Q: The target is the UPF0102 protein NDR86_10420 from Nocardia.

Target sequence: MADKLALGAFGERLAARHLRAAGMRIVDRNWRCRYGELDLIARDAAVTAFVEVKTRTGLSFGRPAEAVTRAKQQRIRRLALLWLAEHPGPRRRIRFDVVSVLVLPDRPAVVEHLEAVF

Starting binder: MKGLAKIILRYFEREVKEVEEKLKNDEDDLDEIDLKDKIRDMRFYVAFFEAGEASKGKSDLNEEERERARNLVAKAKKLIEELEARLKRKQ

A model of the two together, with the target as the first chain:
Amino acid sequence: MADKLALGAFGERLAARHLRAAGMRIVDRNWRCRYGELDLIARDAAVTAFVEVKTRTGLSFGRPAEAVTRAKQQRIRRLALLWLAEHPGPRRRIRFDVVSVLVLPDRPAVVEHLEAVF
Amino acid sequence: MKGLAKIILRYFEREVKEVEEKLKNDEDDLDEIDLKDKIRDMRFYVAFFEAGEASKGKSDLNEEERERARNLVAKAKKLIEELEARLKRKQ
């Protein structure tokens, strides 16, 4: 079913709206190269944040938004360097965030933004 | 997920209304990045509900909600054209 792909895309949209409400701009989405993909790239005056989005349905008590694995963290760092090489500009600090989106029936989604997770 | 289309429809309606309001203002305060962002969001919603129309037996929406979605898709397509026109003026 295409519902899982639609859910993920919707979750990324909710994450983007959250980041914008926090004062950031979404400067890229779903950036791809041969080594992988970055979900969202957001920026304010001080930082460029590379944001991994985790979208879920249903409640799994004892299982909060899953941490990004060590292997995934290193891949994201490599991808971030490649993105920065293609998008030169003023220096900003680099930050790696996770946004967890829990989509629930008949109520607003729960969005949790974890800054500087790795 | 059961009910996903109803949830997305609520957000789609909100987004359409927000963009309509912004485009009614004489001041164009959306820069190139904001315009691209709005166009991308509108295209996601249009694609989602057009795919849902093609798969009517799989949708959580009742006929009233499907009619509302069709109307929002039509509005969103016109908004995309206006947003794209504004984007070209800034490039």
């Amino acid at each position: 079913m295409a519902d899982k792909l639609a859910l993920g895309a919707f979750g990324e949209r909710l994450a983007a709206r959250h980041l914008r409400a926090a004062g950031m701009r979404i400067v890229d989405r779903n950036w791809r190269c041969r080594y992988g993909e970055l979900d969202l790239i957001a920026r304010d005056a001080a930082v460029t944040a590379f944001v991994e989005v985790k979208t879920r349905t249903g409640l799994s008590f004892g299982r909060p938004a899953e941490a990004v694995t060590r292997a995934k963290q290193q891949r994201i760092r490599r991808l971030a360097l490649l993105w920065l090489a293609e998008h030169p500009g003023p220096r900003r600090r680099i930050r790696f965030d996770v946004v967890s989106v829990l989509v629930l029936p008949d109520r607003p989604a729960v969005v949790e933004h974890l800054e500087a997770v790795f | 997920m059961k009910g996903l289309a109803k949830i997305i429809l609520r957000y789609f309606e909100r987004e359409v209304k927000e963009v309509e309001e912004k485009l009614k203002n004489d001041e164009d305060d959306l820069d190139e990045i904001d315009l691209k962002d709005k166009i991308r969001d509108m295209r996601f919603y249009v694609a989602f509900f057009e795919a849902g129309e093609a798969s009517k037996g799989k949708s959580d929406l009742n006929e009233e909600e499907r009619e509302r979605a069709r109307n929002l898709v039509a509005k969103a397509k016109k908004l995309i054209e206006e947003l794209e026109a504004r984007l070209k003026r800034k490039q």

A: Nothing here is measured in a lab: structures and outcomes alike are computed predictions.

Q: After D37S, does the binder attach to the target better than before?

A: No, it is predicted to attach about as before. D37, in the binder's second helix, forms salt bridges with target R20 and R29. Serine gives up the charge but hydrogen-bonds to R29, which seems enough here. The starting design remains the reference, the best so far.

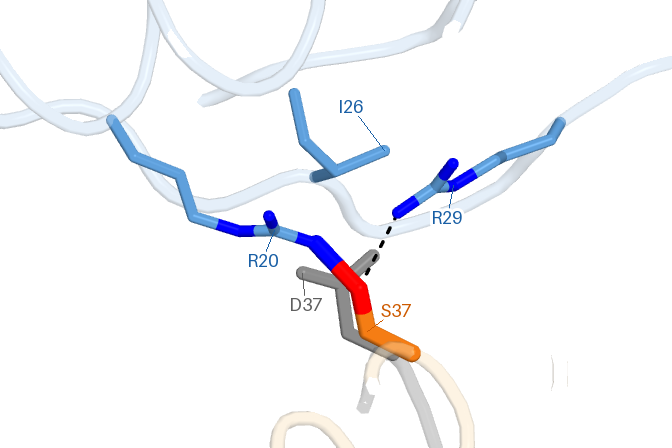
D37S beside target R20, I26 and R29, with the old side chain gray, the new one orange and target residues blue. These views use one predicted model apiece and draw its polar contacts as dashes; the text counts only contacts that most of the models share.

Q: With I8D, is binding tightened or loosened?

A: Greatly loosened, by the look of the prediction. I8, in the binder's first helix, rests against target F10, and the aspartate variant has no reliable docked position. A small, charged side chain is probably a poor partner for that aromatic ring.

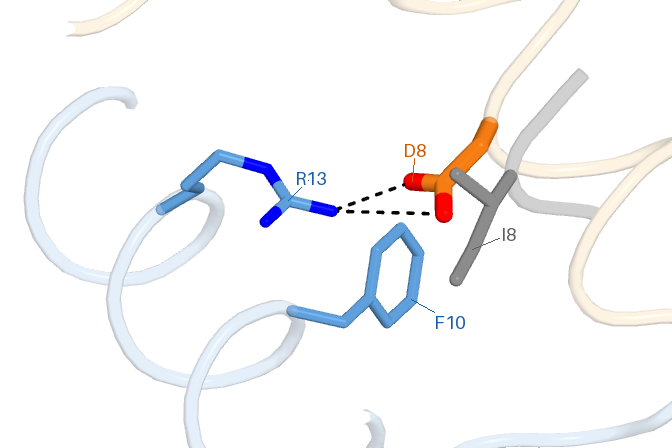
I8D with target F10 and R13.

Q: Should the F44L/F48Y variant bind worse than the reference?

A: Yes, it is expected to bind far worse. On the binder's second helix, F44 lies against target A9, F10 and R13, and F48 against target A6. The variant cannot be placed with confidence. Leucine loses a flat ring and tyrosine adds a polar hydroxyl, and either could disturb this packing.

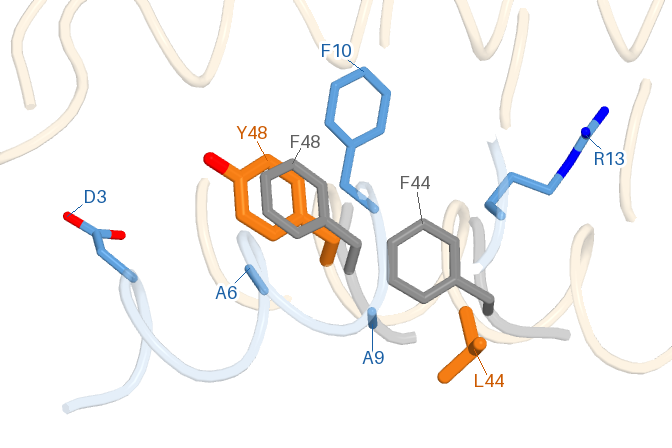
F44L/F48Y with target D3, A6, A9, F10 and R13.

Q: Does I7Q/D34Q/K38L/R40K undermine what the reference does well?

A: No, it builds on it, with better predicted binding, and becomes the reference. Binder I7 packs against target F10, L104 and P105, whereas Q7 hydrogen-bonds to the backbone of target L104 and R107. An amide suits a loop's exposed backbone.

K38L removes a positive charge near target R20. Binder R40 sits against the like-charged target R29, which K40 only grazes. Position 34 has no lasting contact either way. New hydrogen bonds and reduced repulsion may both help, but their shares cannot be separated.

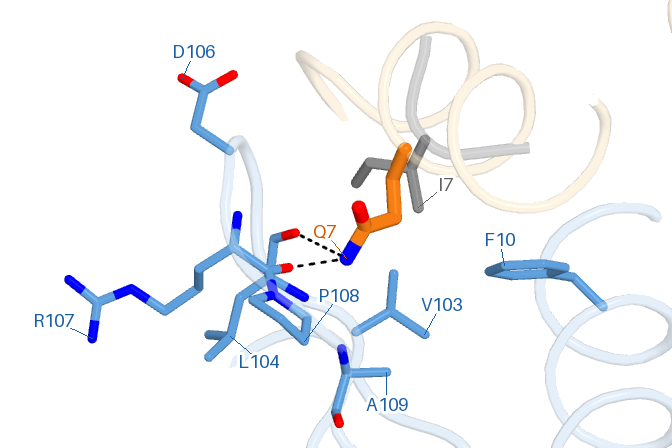
I7Q with target F10, V103, L104 and R107.

Q: Does the binder attach better after I33W/F44Q?

A: No, it is predicted to attach far less well. Binder I33 only brushes target R25 and I26, while tryptophan settles against target R25 and V27. Q44, however, loses the phenylalanine's hold on target A9, F10 and R13. That loss is the likelier cause, though the substitutions are not tested apart.

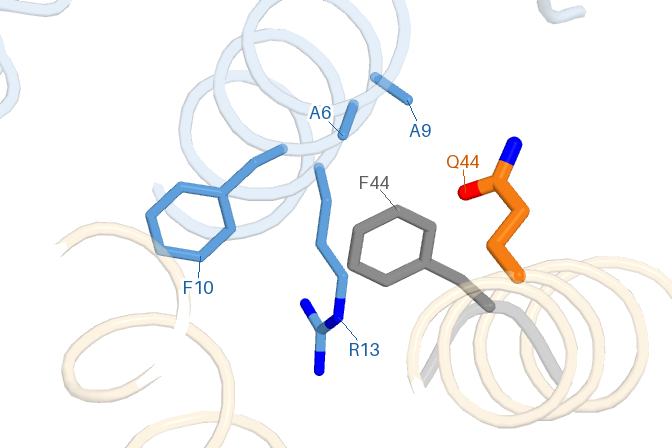
F44Q with target A6, A9, F10 and R13.

Q: Does I8T tighten or loosen binding?

A: It loosens modelled binding sharply. Threonine still touches target F10, and binder L4 even gains contact with target A6 and F10, so the contacts do not explain the drop. Taken with I8D, it suggests that position 8 needs a larger, wholly nonpolar side chain.

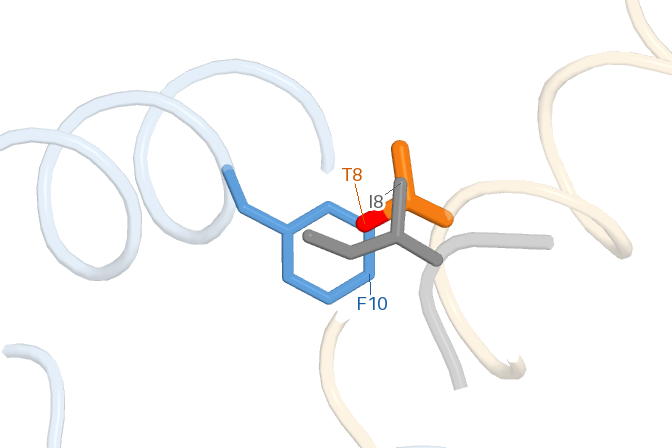
I8T with target F10.

Q: Should Y11I/E15L/E18W/F44V bind worse than the reference?

A: Yes, far worse in the prediction, with no dependable binding position. In the reference, binder Y11 packs against target F10 and L14 and hydrogen-bonds to the backbone of target A109. Binder E15 and E18 form salt bridges with target R17. This step removes those charges along with the rings at 11 and 44, so no single loss can be blamed.

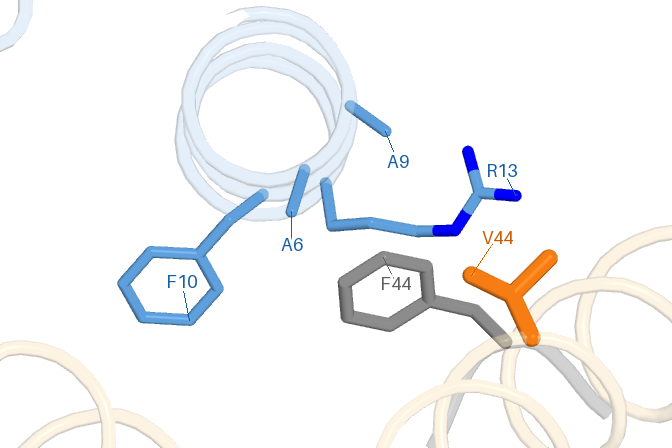
F44V, laid onto the earlier design's pose, with target A6, A9, F10 and R13.

Q: Does E15F undermine the reference?

A: No, it improves predicted binding and is carried forward. Binder E15 lies against target R17 and pairs with its charge, while F15 has no persistent target contact. Elsewhere, binder D37 gains packing on target I26. The contacts do not readily explain the improvement, but this salt bridge appears dispensable, perhaps because binder E18 also pairs with R17.

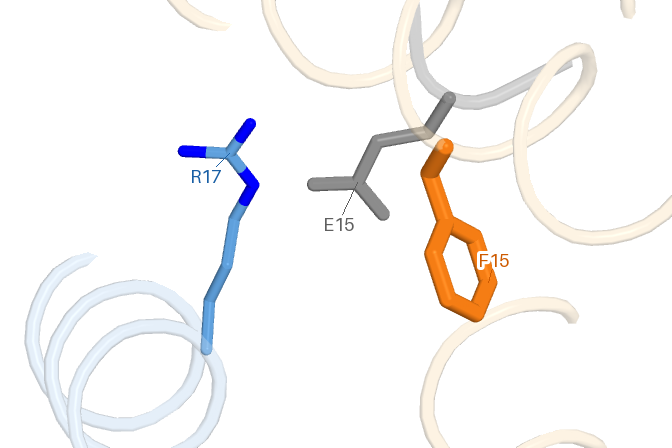
E15F with target R17.

Q: After M1K/Q7K/Y11R/F48L, does the binder attach better?

A: No, computed binding is much weaker, and the binder's placement becomes uncertain. The substitutions replace M1, which touches target T57, V103 and P105, the hydrogen-bonding Q7, and the rings of Y11 and F48. Adding positive charges plausibly clashes with a surface that is hydrophobic in places and rich in arginine, though no substitution is isolated.

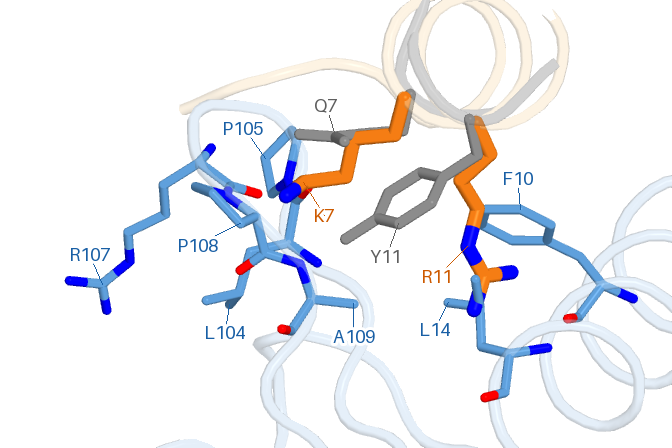
Y11R and Q7K, laid onto the earlier design's pose, with target F10, L14, L104, R107 and A109.

Q: With R10Y, is binding tightened or loosened?

A: Tightened, according to the prediction, and this is the new reference. R10, in the binder's first helix, hardly reaches target R107 and P108, whereas tyrosine packs against P108. Aromatic rings stack well on proline, and losing a positive charge near R107 may help too. Binder Q7 also trades packing on target P105 for target F10 and V103.

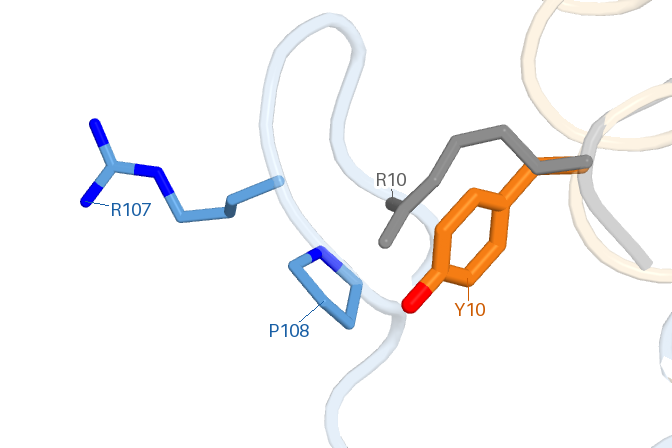
R10Y with target R107 and P108.

Q: Should the K2R variant bind worse than the reference?

A: No, it is expected to bind about the same. At the binder's N-terminus, lysine and arginine alike only skim target P105, so the swap probably changes little. K2 stays.

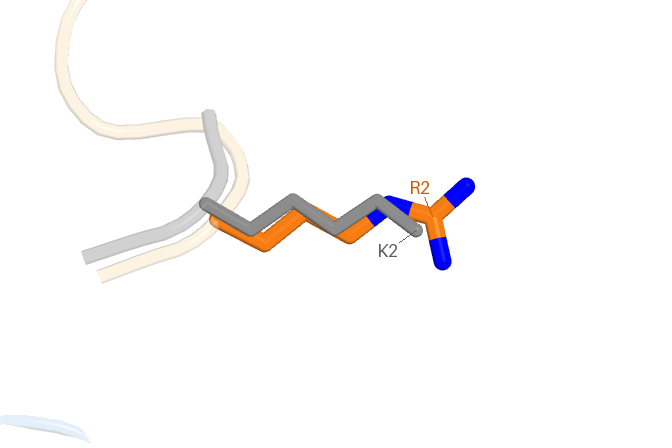
K2R, with no target residue close enough to be drawn.

Q: Does D37S undermine the present reference?

A: Yes, it severely undermines predicted binding. Binder D37 now combines its salt bridges to target R20 and R29 with packing on target I26. Serine offers only hydrogen bonds to those arginines, and binder Q7 and Y11 lose contact with target F10 and R17, respectively. The same substitution is neutral in the starting design, so the aspartate's value seems to depend on the rest of the interface.

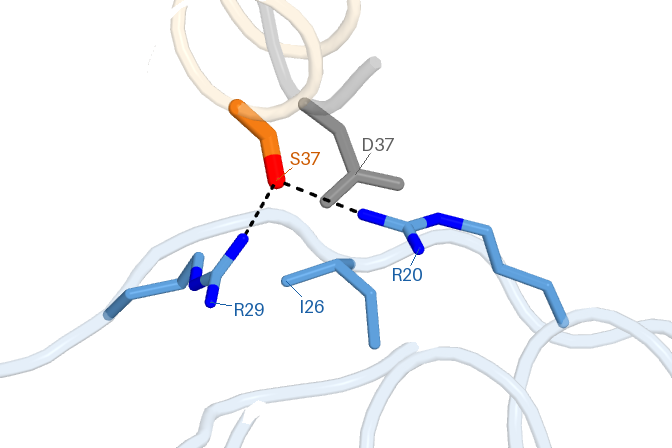
D37S with target R20, I26 and R29.

Q: Does the binder attach better after M1S/F44W?

A: Yes, it is predicted to attach better, and it becomes the reference. Binder M1 packs against target T57, V103, L104 and P105, while S1 instead makes a backbone hydrogen bond with target D3. W44 meets target A9, F10 and R13 as F44 does, but with a broader ring, which may cover them more fully. Binder D31 and L38 also gain packing on target R25 and R20, respectively. Neither substitution can be credited alone.

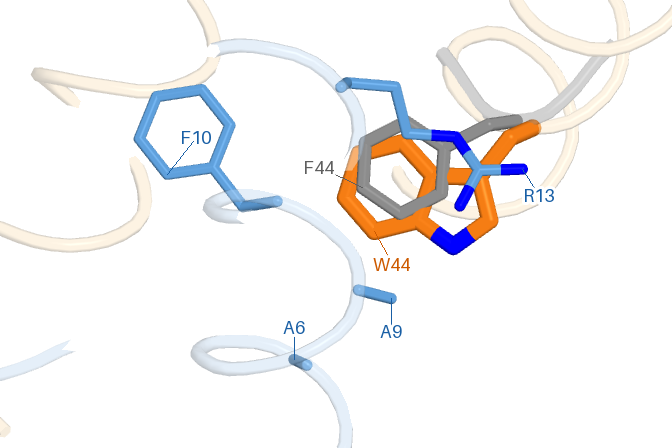
F44W with target A6, A9, F10 and R13.

Q: Is binding tightened or loosened by Q34D/D41E?

A: Loosened considerably, in the model. Binder Q34 now rests on target R25, and aspartate turns that into a salt bridge. Binder D41 pairs with target R13, R20 and R29, but the longer glutamate loses the bridge to R13. Binder Q7, Y11 and D31 also shed some packing. The shorter acid may fit this arginine cluster better, although Q34D could contribute to the drop.

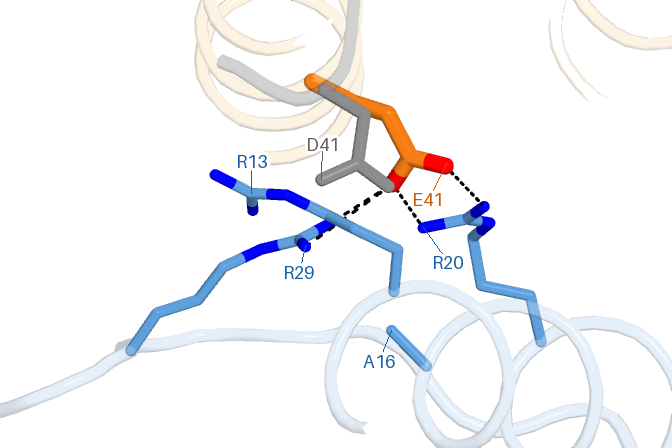
D41E with target R13, A16, R20 and R29.

Q: Should Q7H/Q34D/K40S/D41L bind worse than the reference?

A: Yes, it is expected to bind much worse, and no trustworthy complex emerges. Leucine cannot make the salt bridges of binder D41, and histidine may not reproduce Q7's hydrogen bonds to the target loop. Those are plausible causes, but the changes at Q34, on target R25, and at the peripheral K40 cannot be excluded.

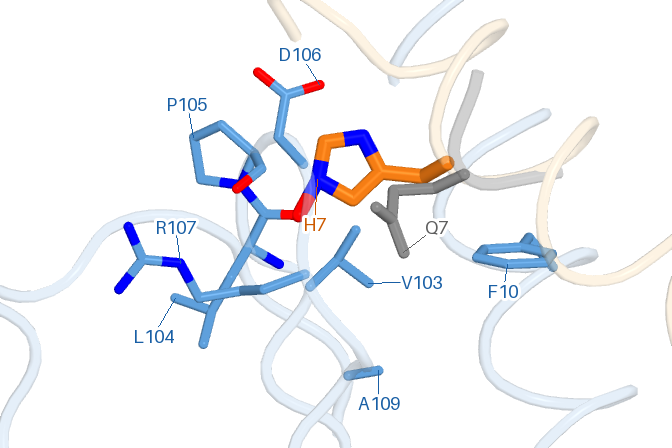
Q7H with target F10, V103, L104, P105 and R107.

Q: Does Y11F undermine what the reference does well?

A: No, it keeps pace in predicted binding, and Y11 stays. Phenylalanine preserves the packing on target F10, L14, R17 and A109 and adds target P108. The tyrosine's hydrogen bond to the A109 backbone disappears, but binder Q7 picks one up there. The ring seems to matter more than the hydroxyl.

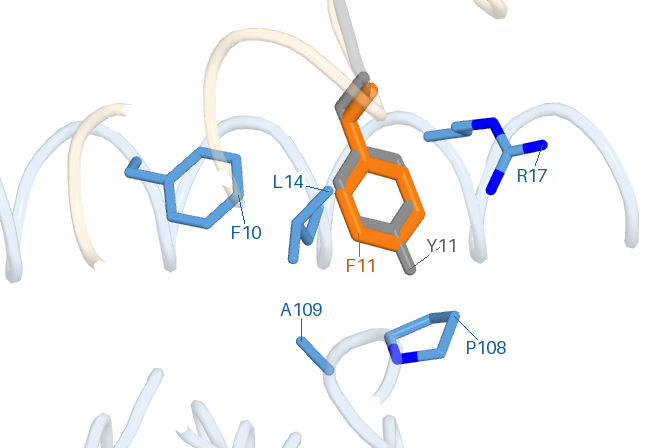
Y11F with target F10, L14, R17, P108 and A109.

Q: After W44M, does the binder attach better?

A: No, it is predicted to attach far less well. Binder W44 covers target A9, F10 and R13, and with methionine there is no convincing docked arrangement. This lone substitution suggests that a flexible hydrophobic chain cannot replace a broad ring here, in keeping with the variants carrying leucine, glutamine or valine at 44.

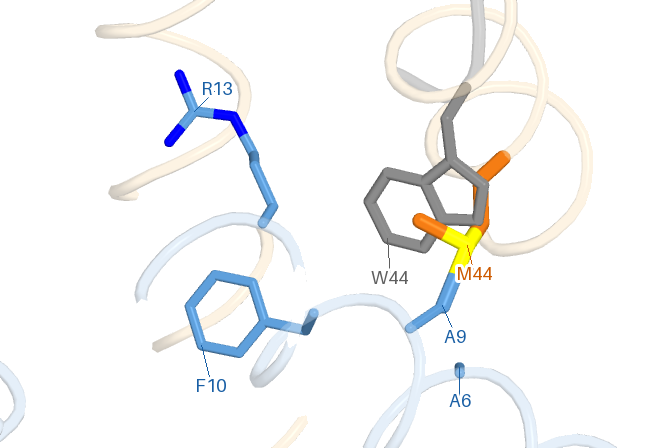
W44M with target A6, A9, F10 and R13.

Q: Which design is best overall?

A: The one carrying M1S/I7Q/R10Y/E15F/D34Q/K38L/R40K/F44W. It is predicted to bind far better than the starting design, with a confidently modelled interface.

Final binder: SKGLAKQILYYFERFVKEVEEKLKNDEDDLDEIQLKDLIKDMRWYVAFFEAGEASKGKSDLNEEERERARNLVAKAKKLIEELEARLKRKQ

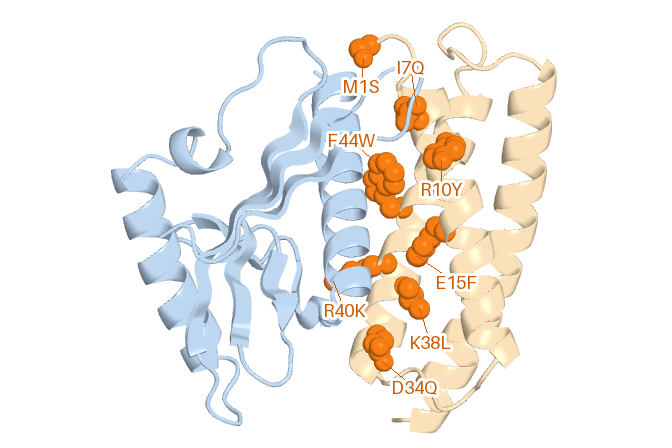
The whole final complex, with the target pale blue, the binder pale orange and side chains that differ from the start as orange spheres.

Q: What does this target want from a binder?

A: The predictions favor nonpolar cover around target F10: isoleucine at binder position 8, tyrosine or phenylalanine at 11, and a large aromatic at 44, tryptophan in the best design. Along the target loop from L104 to A109, they favor tyrosine at 10 against P108, and the best design uses glutamine at 7 to hydrogen-bond with the backbone.

Facing target R13, R20 and R29, they favor keeping aspartate at binder positions 37 and 41. Binder E18 and D31 pair with target R17 and R25, though neither is tested alone, and position 15 needs no acid.

The predictions argue against small polar residues at 8, nonaromatic residues at 44 and, more tentatively, a changed side chain at 41 or added positive charge facing this arginine-rich surface.